Student: The target is UPF0260 protein GbCGDNIH1_2046 from Granulibacter bethesdensis: MTEALPFWKTKHLTELTREEWESLCDGCGRCCLHKLRDEETEELAFTNVSCRLLDTQSCRCTSYATRFRKVPDCISLTPALVAEIDWLPPSCAYRIVLNGKDLPWWHPLVSGDPETVHQAGISVRGRAIDEREAGPLEDYIVSWPGRFPRPRRPRQEPAGKTADES

The starting minibinder is: NRRRRYLMGQPQYFEFPDGRIIIIERYYRYEPEDNSLTIRIRIYELRNGRLELIVDTTIRIPLSQ

Modelled complex:
Amino acid sequence: MTEALPFWKTKHLTELTREEWESLCDGCGRCCLHKLRDEETEELAFTNVSCRLLDTQSCRCTSYATRFRKVPDCISLTPALVAEIDWLPPSCAYRIVLNGKDLPWWHPLVSGDPETVHQAGISVRGRAIDEREAGPLEDYIVSWPGRFPRPRRPRQEPAGKTADES
Amino acid sequence: NRRRRYLMGQPQYFEFPDGRIIIIERYYRYEPEDNSLTIRIRIYELRNGRLELIVDTTIRIPLSQ
């Protein structure tokens, strides 16, 4: 068997087992960042502010809807929903696979290593600000897709700045 | 024109035994002028591969003093 293809290249999303479905999540945590919807334009702006319930080791959005039911959001998400919703990042494996594209090199299913999503700078690890420490969310809007705020190099900043964590 | 934005709550998903899927989105905005919370509620049904908006309502809740 020299050309055994992985399940994400041979199965439609509707054919995945629960374990296969869950394994597609790369653990980036981007979908769990707080988001602001513009009242007039309907544009969705992502912030770099995280819910206090975000577990950076899992890939789960654990805020309002999921903290009482750990499973329902995974059960409710379907291929048709992935195509229709706008709160998933463009790097999300569910979107990539639904669009018929191959998983990127940093995806844990490709690399065999759950750390590659963090090492590639895709995940929120070390880049998100806890909501308890943030001011008005409008000040934390980030460019999307694919950009996280990078620590700014201080020109005249005093010592004591928060270090970026990876 | 002043930009007004809602905080998007985590969506809730319900799948019924007949295969219907309902998605509930809640949006929140604090109104400092009168210490109230505006909640916009959008409910969609997934029909024929498309999300169809079936409820779009807004309520304003005074917060306790």
């Amino acid at each position: 068997m020299t050309e055994a293809l992985p399940f994400w290249k041979t199965k439609h999303l509707t054919e995945l087992t629960r374990e296969e479905w869950e394994s597609l999540c790369d653990g980036c945590g981007r979908c769990c960042l707080h988001k602001l919807r513009d009242e007039e334009t309907e544009e969705l702006a992502f912030t770099n502010v995280s819910c206090r319930l975000l577990d950076t080791q899992s890939c789960r959005c654990t805020s309002y809807a999921t903290r009482f039911r750990k499973v329902p959001d995974c059960i409710s998400l379907t291929p048709a929903l992935v195509a229709e919703i706008d709160w998933l990042p463009p790097s999300c494996a569910y979107r990539i696979v639904l669009n018929g594209k191959d998983l990127p090199w940093w995806h844990p299913l490709v690399s065999g290593d759950p750390e590659t999503v963090h090492q590639a700078g895709i995940s929120v690890r070390g880049r998100a600000i806890d909501e308890r420490e943030a001011g008005p969310l409008e000040d934390y809007i980030v460019s999307w897709p694919g950009r996280f705020p990078r620590p700014r190099r201080p020109r005249q900043e005093p010592a004591g700045k928060t270090a970026d964590e990876s | 024109n002043r930009r007004r934005r809602y905080l998007m709550g985590q969506p809730q998903y319900f799948e019924f035994p007949d295969g219907r899927i309902i998605i509930i989105e809640r949006y929140y905005r604090y109104e400092p002028e009168d210490n109230s919370l505006t909640i916009r509620i959008r409910i969609y049904e997934l029909r024929n591969g498309r999300l169809e908006l079936i409820v779009d309502t807004t309520i304003r809740i005074p917060l306790s003093q």

Tutor: All structures and binding outcomes here are computed predictions, not measurements.

Student: How do the binder substitutions I21N, R50H and L51D compare with the start, our reference?

Tutor: The variant probably matches the reference, which stays. Binder H50 loses the salt bridge to target E84. D51 trades leucine's contacts with target L81 and E84 for a salt bridge to target R152, though it sits near E84's like charge. N21 loses only faint contacts. In the shifted pose, new pairings may offset the losses.

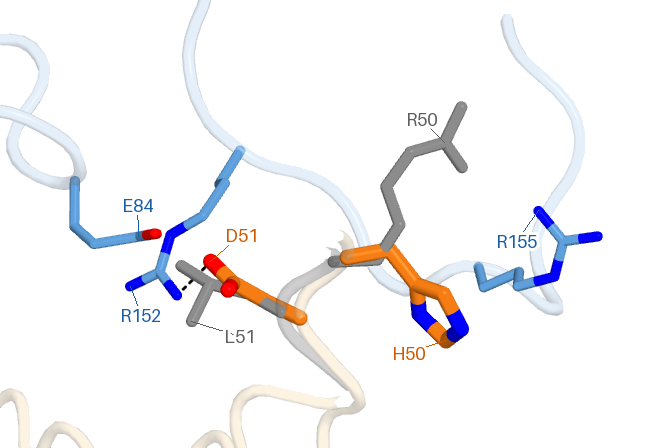
L51D and R50H near target E84, R152 and R155, with old side chains gray, new ones orange and target residues blue. Here and below, any dashes link polar atoms that lie close in one sampled model; a bond that most other predictions lack is treated as absent in the text.

Student: Is the Y6Q, G9M, Y13M variant a stronger binder?

Tutor: No, it is predicted to be equivalent. Binder Q6 keeps tyrosine's hydrogen bonds to target E39 and the R37 backbone, so the ring seems dispensable. M9 makes no lasting contact, and M13 only grazes target S76 and L81, where tyrosine rests in the reference.

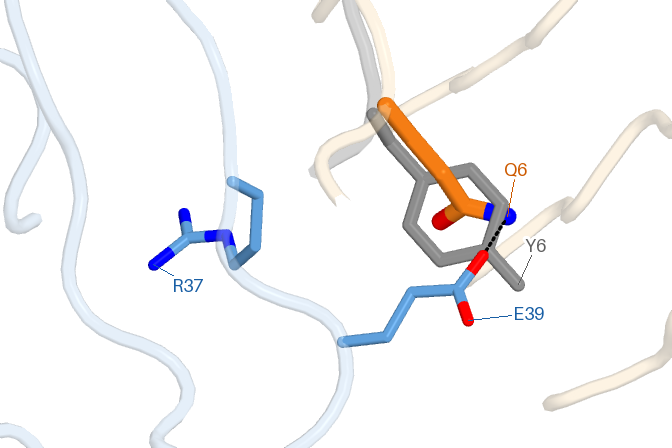
Y6Q beside target R37 and E39.

Student: Do R4E, I23N and R40N improve complementarity?

Tutor: No, predicted binding worsens. Binder E4 keeps the backbone hydrogen bond to target E39 but replaces a salt bridge with like charges. N40 loses the bridge to target E42, and polar N23 loosens the contact with target L81. This acidic stretch may disfavor lost positive charge, though no substitution is isolated.

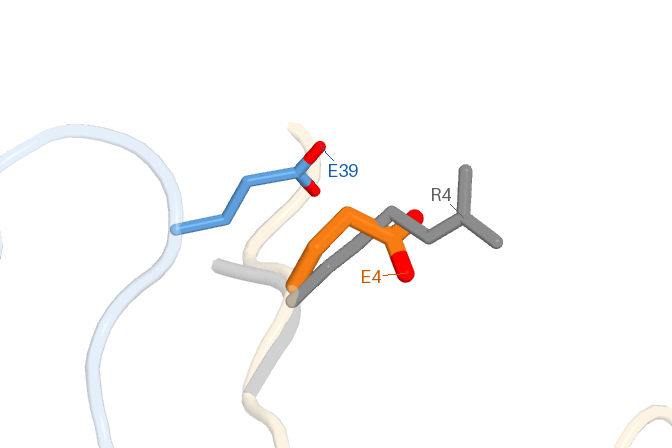
R4E beside target E39.

Student: R5H, Q12W and I21L: keep or toss?

Tutor: Toss; modelled binding worsens. Binder H5 still lies against target L36 and I141 but loses the salt bridge to target E138. The pose shifts, and binder R3 and R4 lose their bridges too. New contacts from W12 to target D73 and L21 to target A80 apparently cannot compensate.

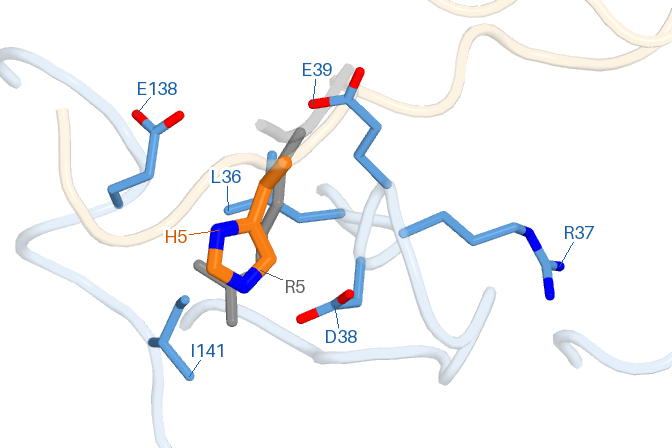
R5H among target L36, R37, D38, E138 and I141.

Student: Are P11M, L46A and R50Y likely to reinforce the interaction?

Tutor: No, it is likely undermined severely. In the reference, binder P11 rests on target W87, L46 covers target A80 and L81, and R50 pairs with target E84. Disturbing all three could be costly, but the variant cannot be placed reliably, so its contacts are unknown.

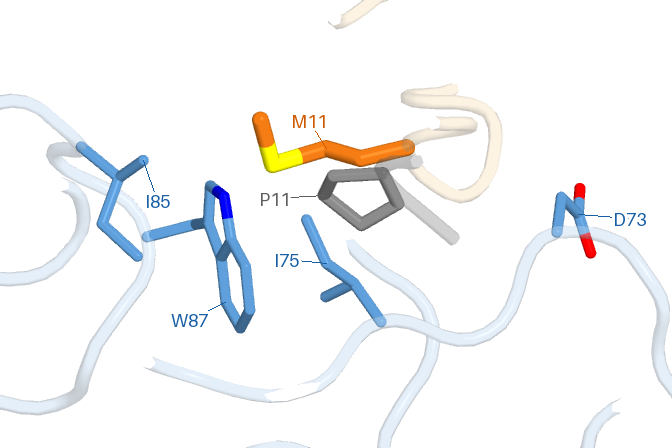
P11M with target D73, I75, I85 and W87.

Student: Rank N1R, M8F and I23L against the reference.

Tutor: The reference is predicted to bind far more strongly. Binder F8 retains methionine's contacts with target K35 and W87, L23 still meets target L81, and position 1 stays unengaged. The rigid ring might drive the pose shift, which separates binder L7 from target L36, but the contacts hardly explain so large a drop.

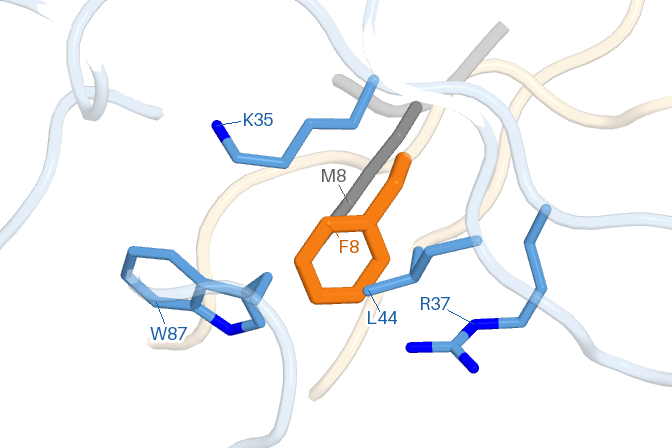
M8F near target K35, R37, L44 and W87.

Student: Evaluate E15Y, I24V and L53M.

Tutor: This variant probably outperforms the reference, and replaces it. Where glutamate has no stable contact, binder Y15 hydrogen-bonds to the target S76 backbone and lies against target T78 and L81. A ring with a polar tip plausibly suits this partly hydrophobic patch. V24 stays off the interface and M53 only brushes the target, making Y15 the likeliest contributor, though unproven.

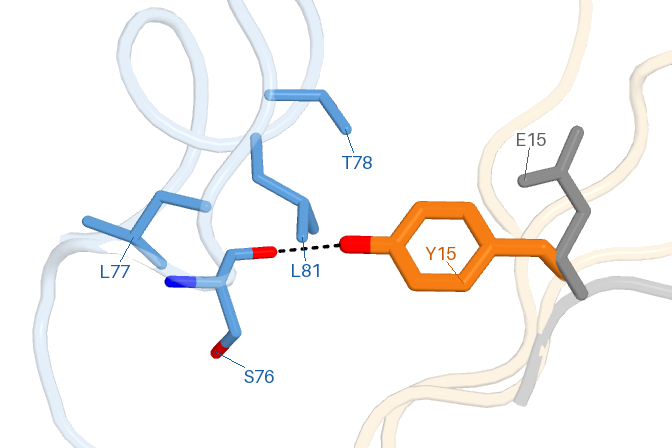
E15Y beside target S76, L77, T78 and L81.

Student: Is the E25W, L51Y, M53N variant stronger than this new reference?

Tutor: No, it is predicted to be much weaker. In the reference, binder L51 leans on target E84, while E25 and M53 contribute little contact. Two bulky rings may crowd the interface, but there is no trustworthy pose to confirm that.

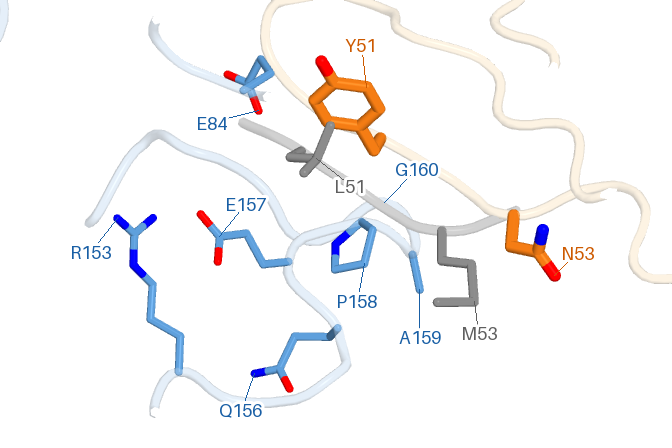
L51Y and M53N with target E84, R153 and Q156 through G160.

Student: Do R5L, Y13I and I54L improve the fit?

Tutor: Yes, predicted binding improves slightly, and all three carry forward. Binder L5 gives up arginine's salt bridge to target E138 but still touches it and target L36, suggesting nonpolar contact suffices here. I13 keeps target L81 while losing a hydrogen bond to target W87, and position 54 remains unengaged. The contacts leave the small gain unexplained.

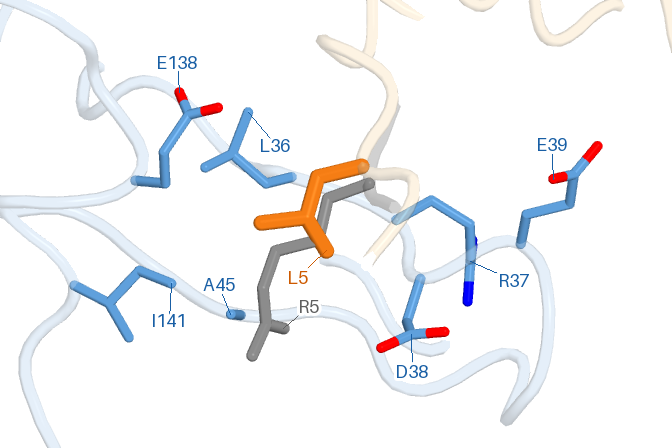
R5L among target L36, R37, D38, E138 and I141.

Student: R2P, I21T and I23L: keep or toss?

Tutor: Keep; computed binding improves, making this the reference. Binder position 2 still has no partner, T21 preserves the contact with target L81, and L23 withdraws from target L81 and W87 to graze I85. Nothing there clearly explains the gain. I23L also appears in the much weaker M8F variant, so its companions seem to matter.

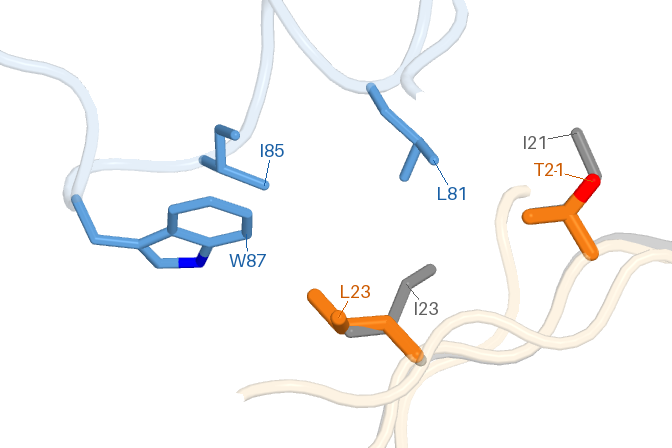
I23L and I21T near target L81, I85 and W87.

Student: Are M8L, Q10K and Y15H likely to reinforce binding?

Tutor: No, it is likely left as is. Binder L8 keeps target K35 and W87 but loses L44. K10 turns a hydrogen bond with target D73 into a salt bridge. H15 keeps the bond to target S76 without tyrosine's packing. These changes may cancel, and the reference stays.

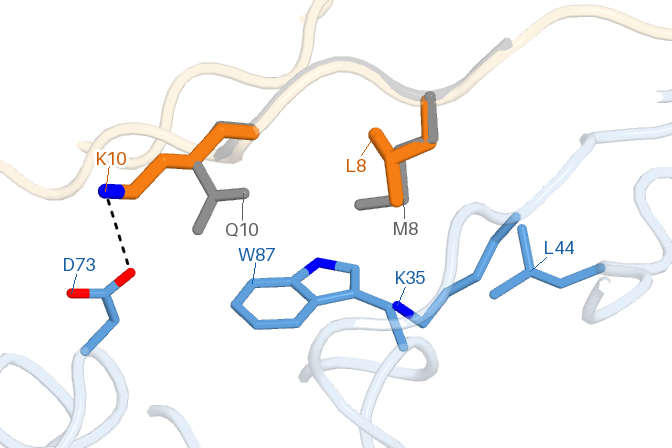
M8L and Q10K with target K35, L44, D73 and W87.

Student: Which binds more strongly, the reference or the R4H, E25L, R50M variant?

Tutor: Neither; their predictions look equivalent. Binder H4 swaps the salt bridge with target E39 for hydrogen bonds to target E39 and E40, keeping the backbone pairing. L25 removes a like charge near target D86 but exchanges a hydrogen bond to target W87 for packing. M50 touches target E84 as arginine does.

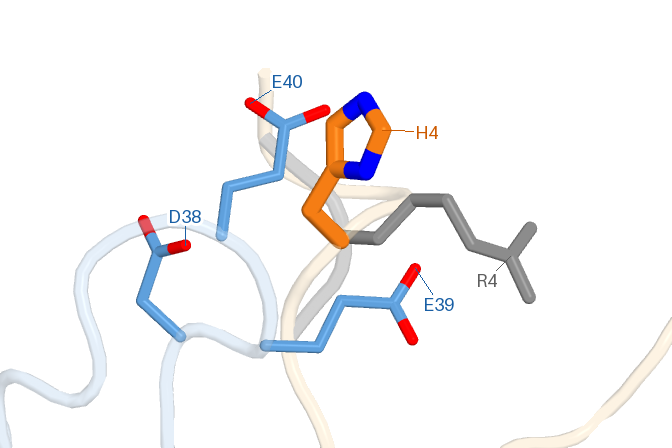
R4H beside target D38, E39 and E40.

Student: How do L5R, T21M and L46V affect the binder?

Tutor: It probably underperforms the reference. Binder R5 contacts target L36, R37 and I141 without recovering its bridge to target E138. M21 adds target T78, and the shorter V46 moves from target A80 to L81. Binder Y15 meanwhile loses target L81, so rearranged packing there may contribute.

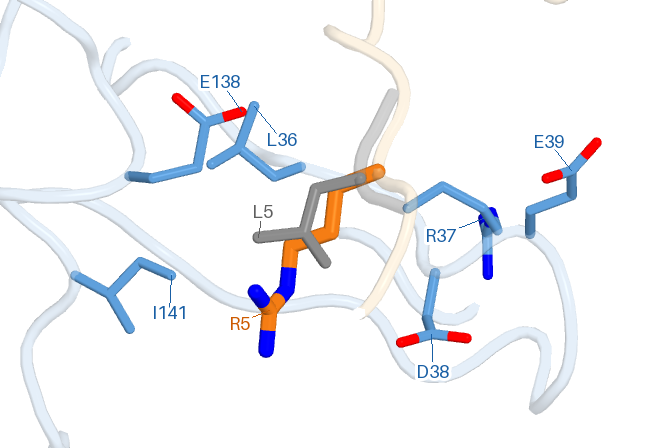
L5R among target L36, R37, D38, E138 and I141.

Student: Is the R3P, I41T, S64N variant stronger?

Tutor: No, it is expected to be equivalent. Binder P3 only skims target D38, losing arginine's salt bridge, while positions 41 and 64 stay off the interface. That bridge therefore seems dispensable.

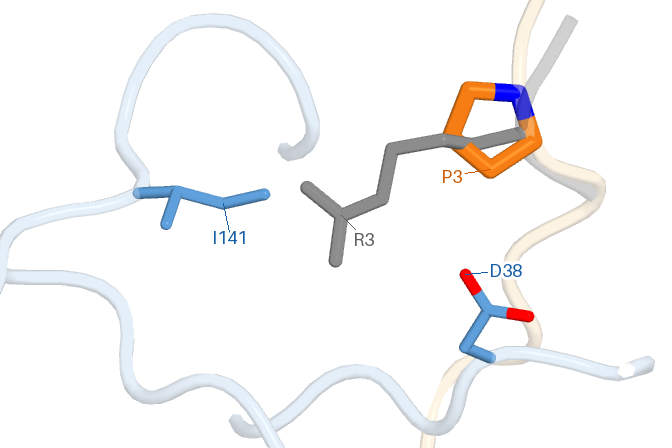
R3P near target D38 and I141.

Student: Do Y27E, G49R and R50I improve complementarity?

Tutor: No, modelled binding worsens slightly. Binder E27 replaces tyrosine's hydrogen bond to target R37 with a salt bridge, R49 grazes target E84 as glycine does, and I50 leaves E84 for target R155. The new charge pair may not repay the lost ring and E84 contact.

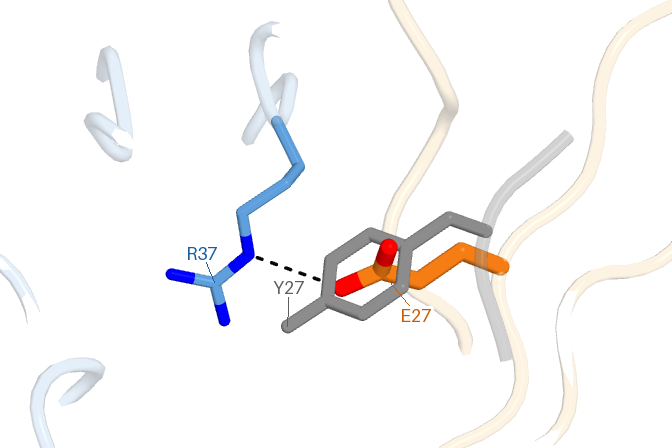
Y27E beside target R37.

Student: Y15V, T21M and L46Y: keep or toss?

Tutor: Either; predicted binding is about the same, so the reference stays. Binder V15 loses tyrosine's hold on target S76 and L81. M21 now spans target T78, A80 and L81, while Y46 extends from target A80 to L81 and E84. Larger neighbors may make up for the smaller residue.

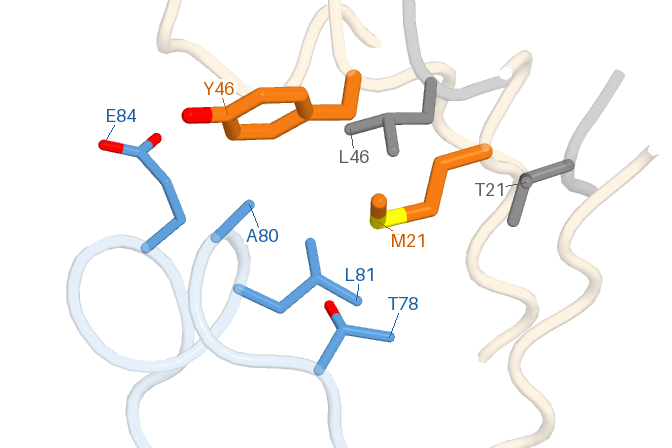
L46Y and T21M against target T78, A80, L81 and E84.

Student: Which design ranks best overall?

Tutor: The one carrying R2P, R5L, Y13I, E15Y, I21T, I23L, I24V, L53M and I54L, predicted to bind far better than the start: NPRRLYLMGQPQIFYFPDGRTILVERYYRYEPEDNSLTIRIRIYELRNGRLEMLVDTTIRIPLSQ

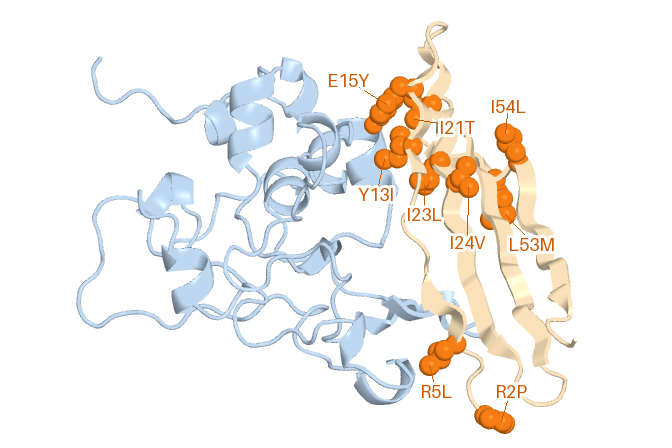
The final complex, target pale blue and binder pale orange, with side chains that differ from the start as orange spheres.

Student: What does this target want from a binder?

Tutor: The predictions favor backbone pairing from binder positions 4, 6 and 8 to target E39, R37 and K35. Along that stretch, they favor leucine at 5 against target L36, and accept arginine or histidine at 4, tyrosine or glutamine at 6, and methionine or leucine at 8 beside target W87.

They also favor covering the target surface from S76 to E84 with binder I13, Y15, T21, L46 and L51: mostly nonpolar side chains, with a hydrogen-bonding ring at 15 or larger neighbors instead. Binder Y27 meets target R37, and binder R40 and R42 pair with target E42.

They disfavor variants that put an acid at binder position 4 or 27, shrink L46, replace P11, or bring large rings to 8, 25 or 51. Each of those substitutions comes with others, so these cautions remain inferences.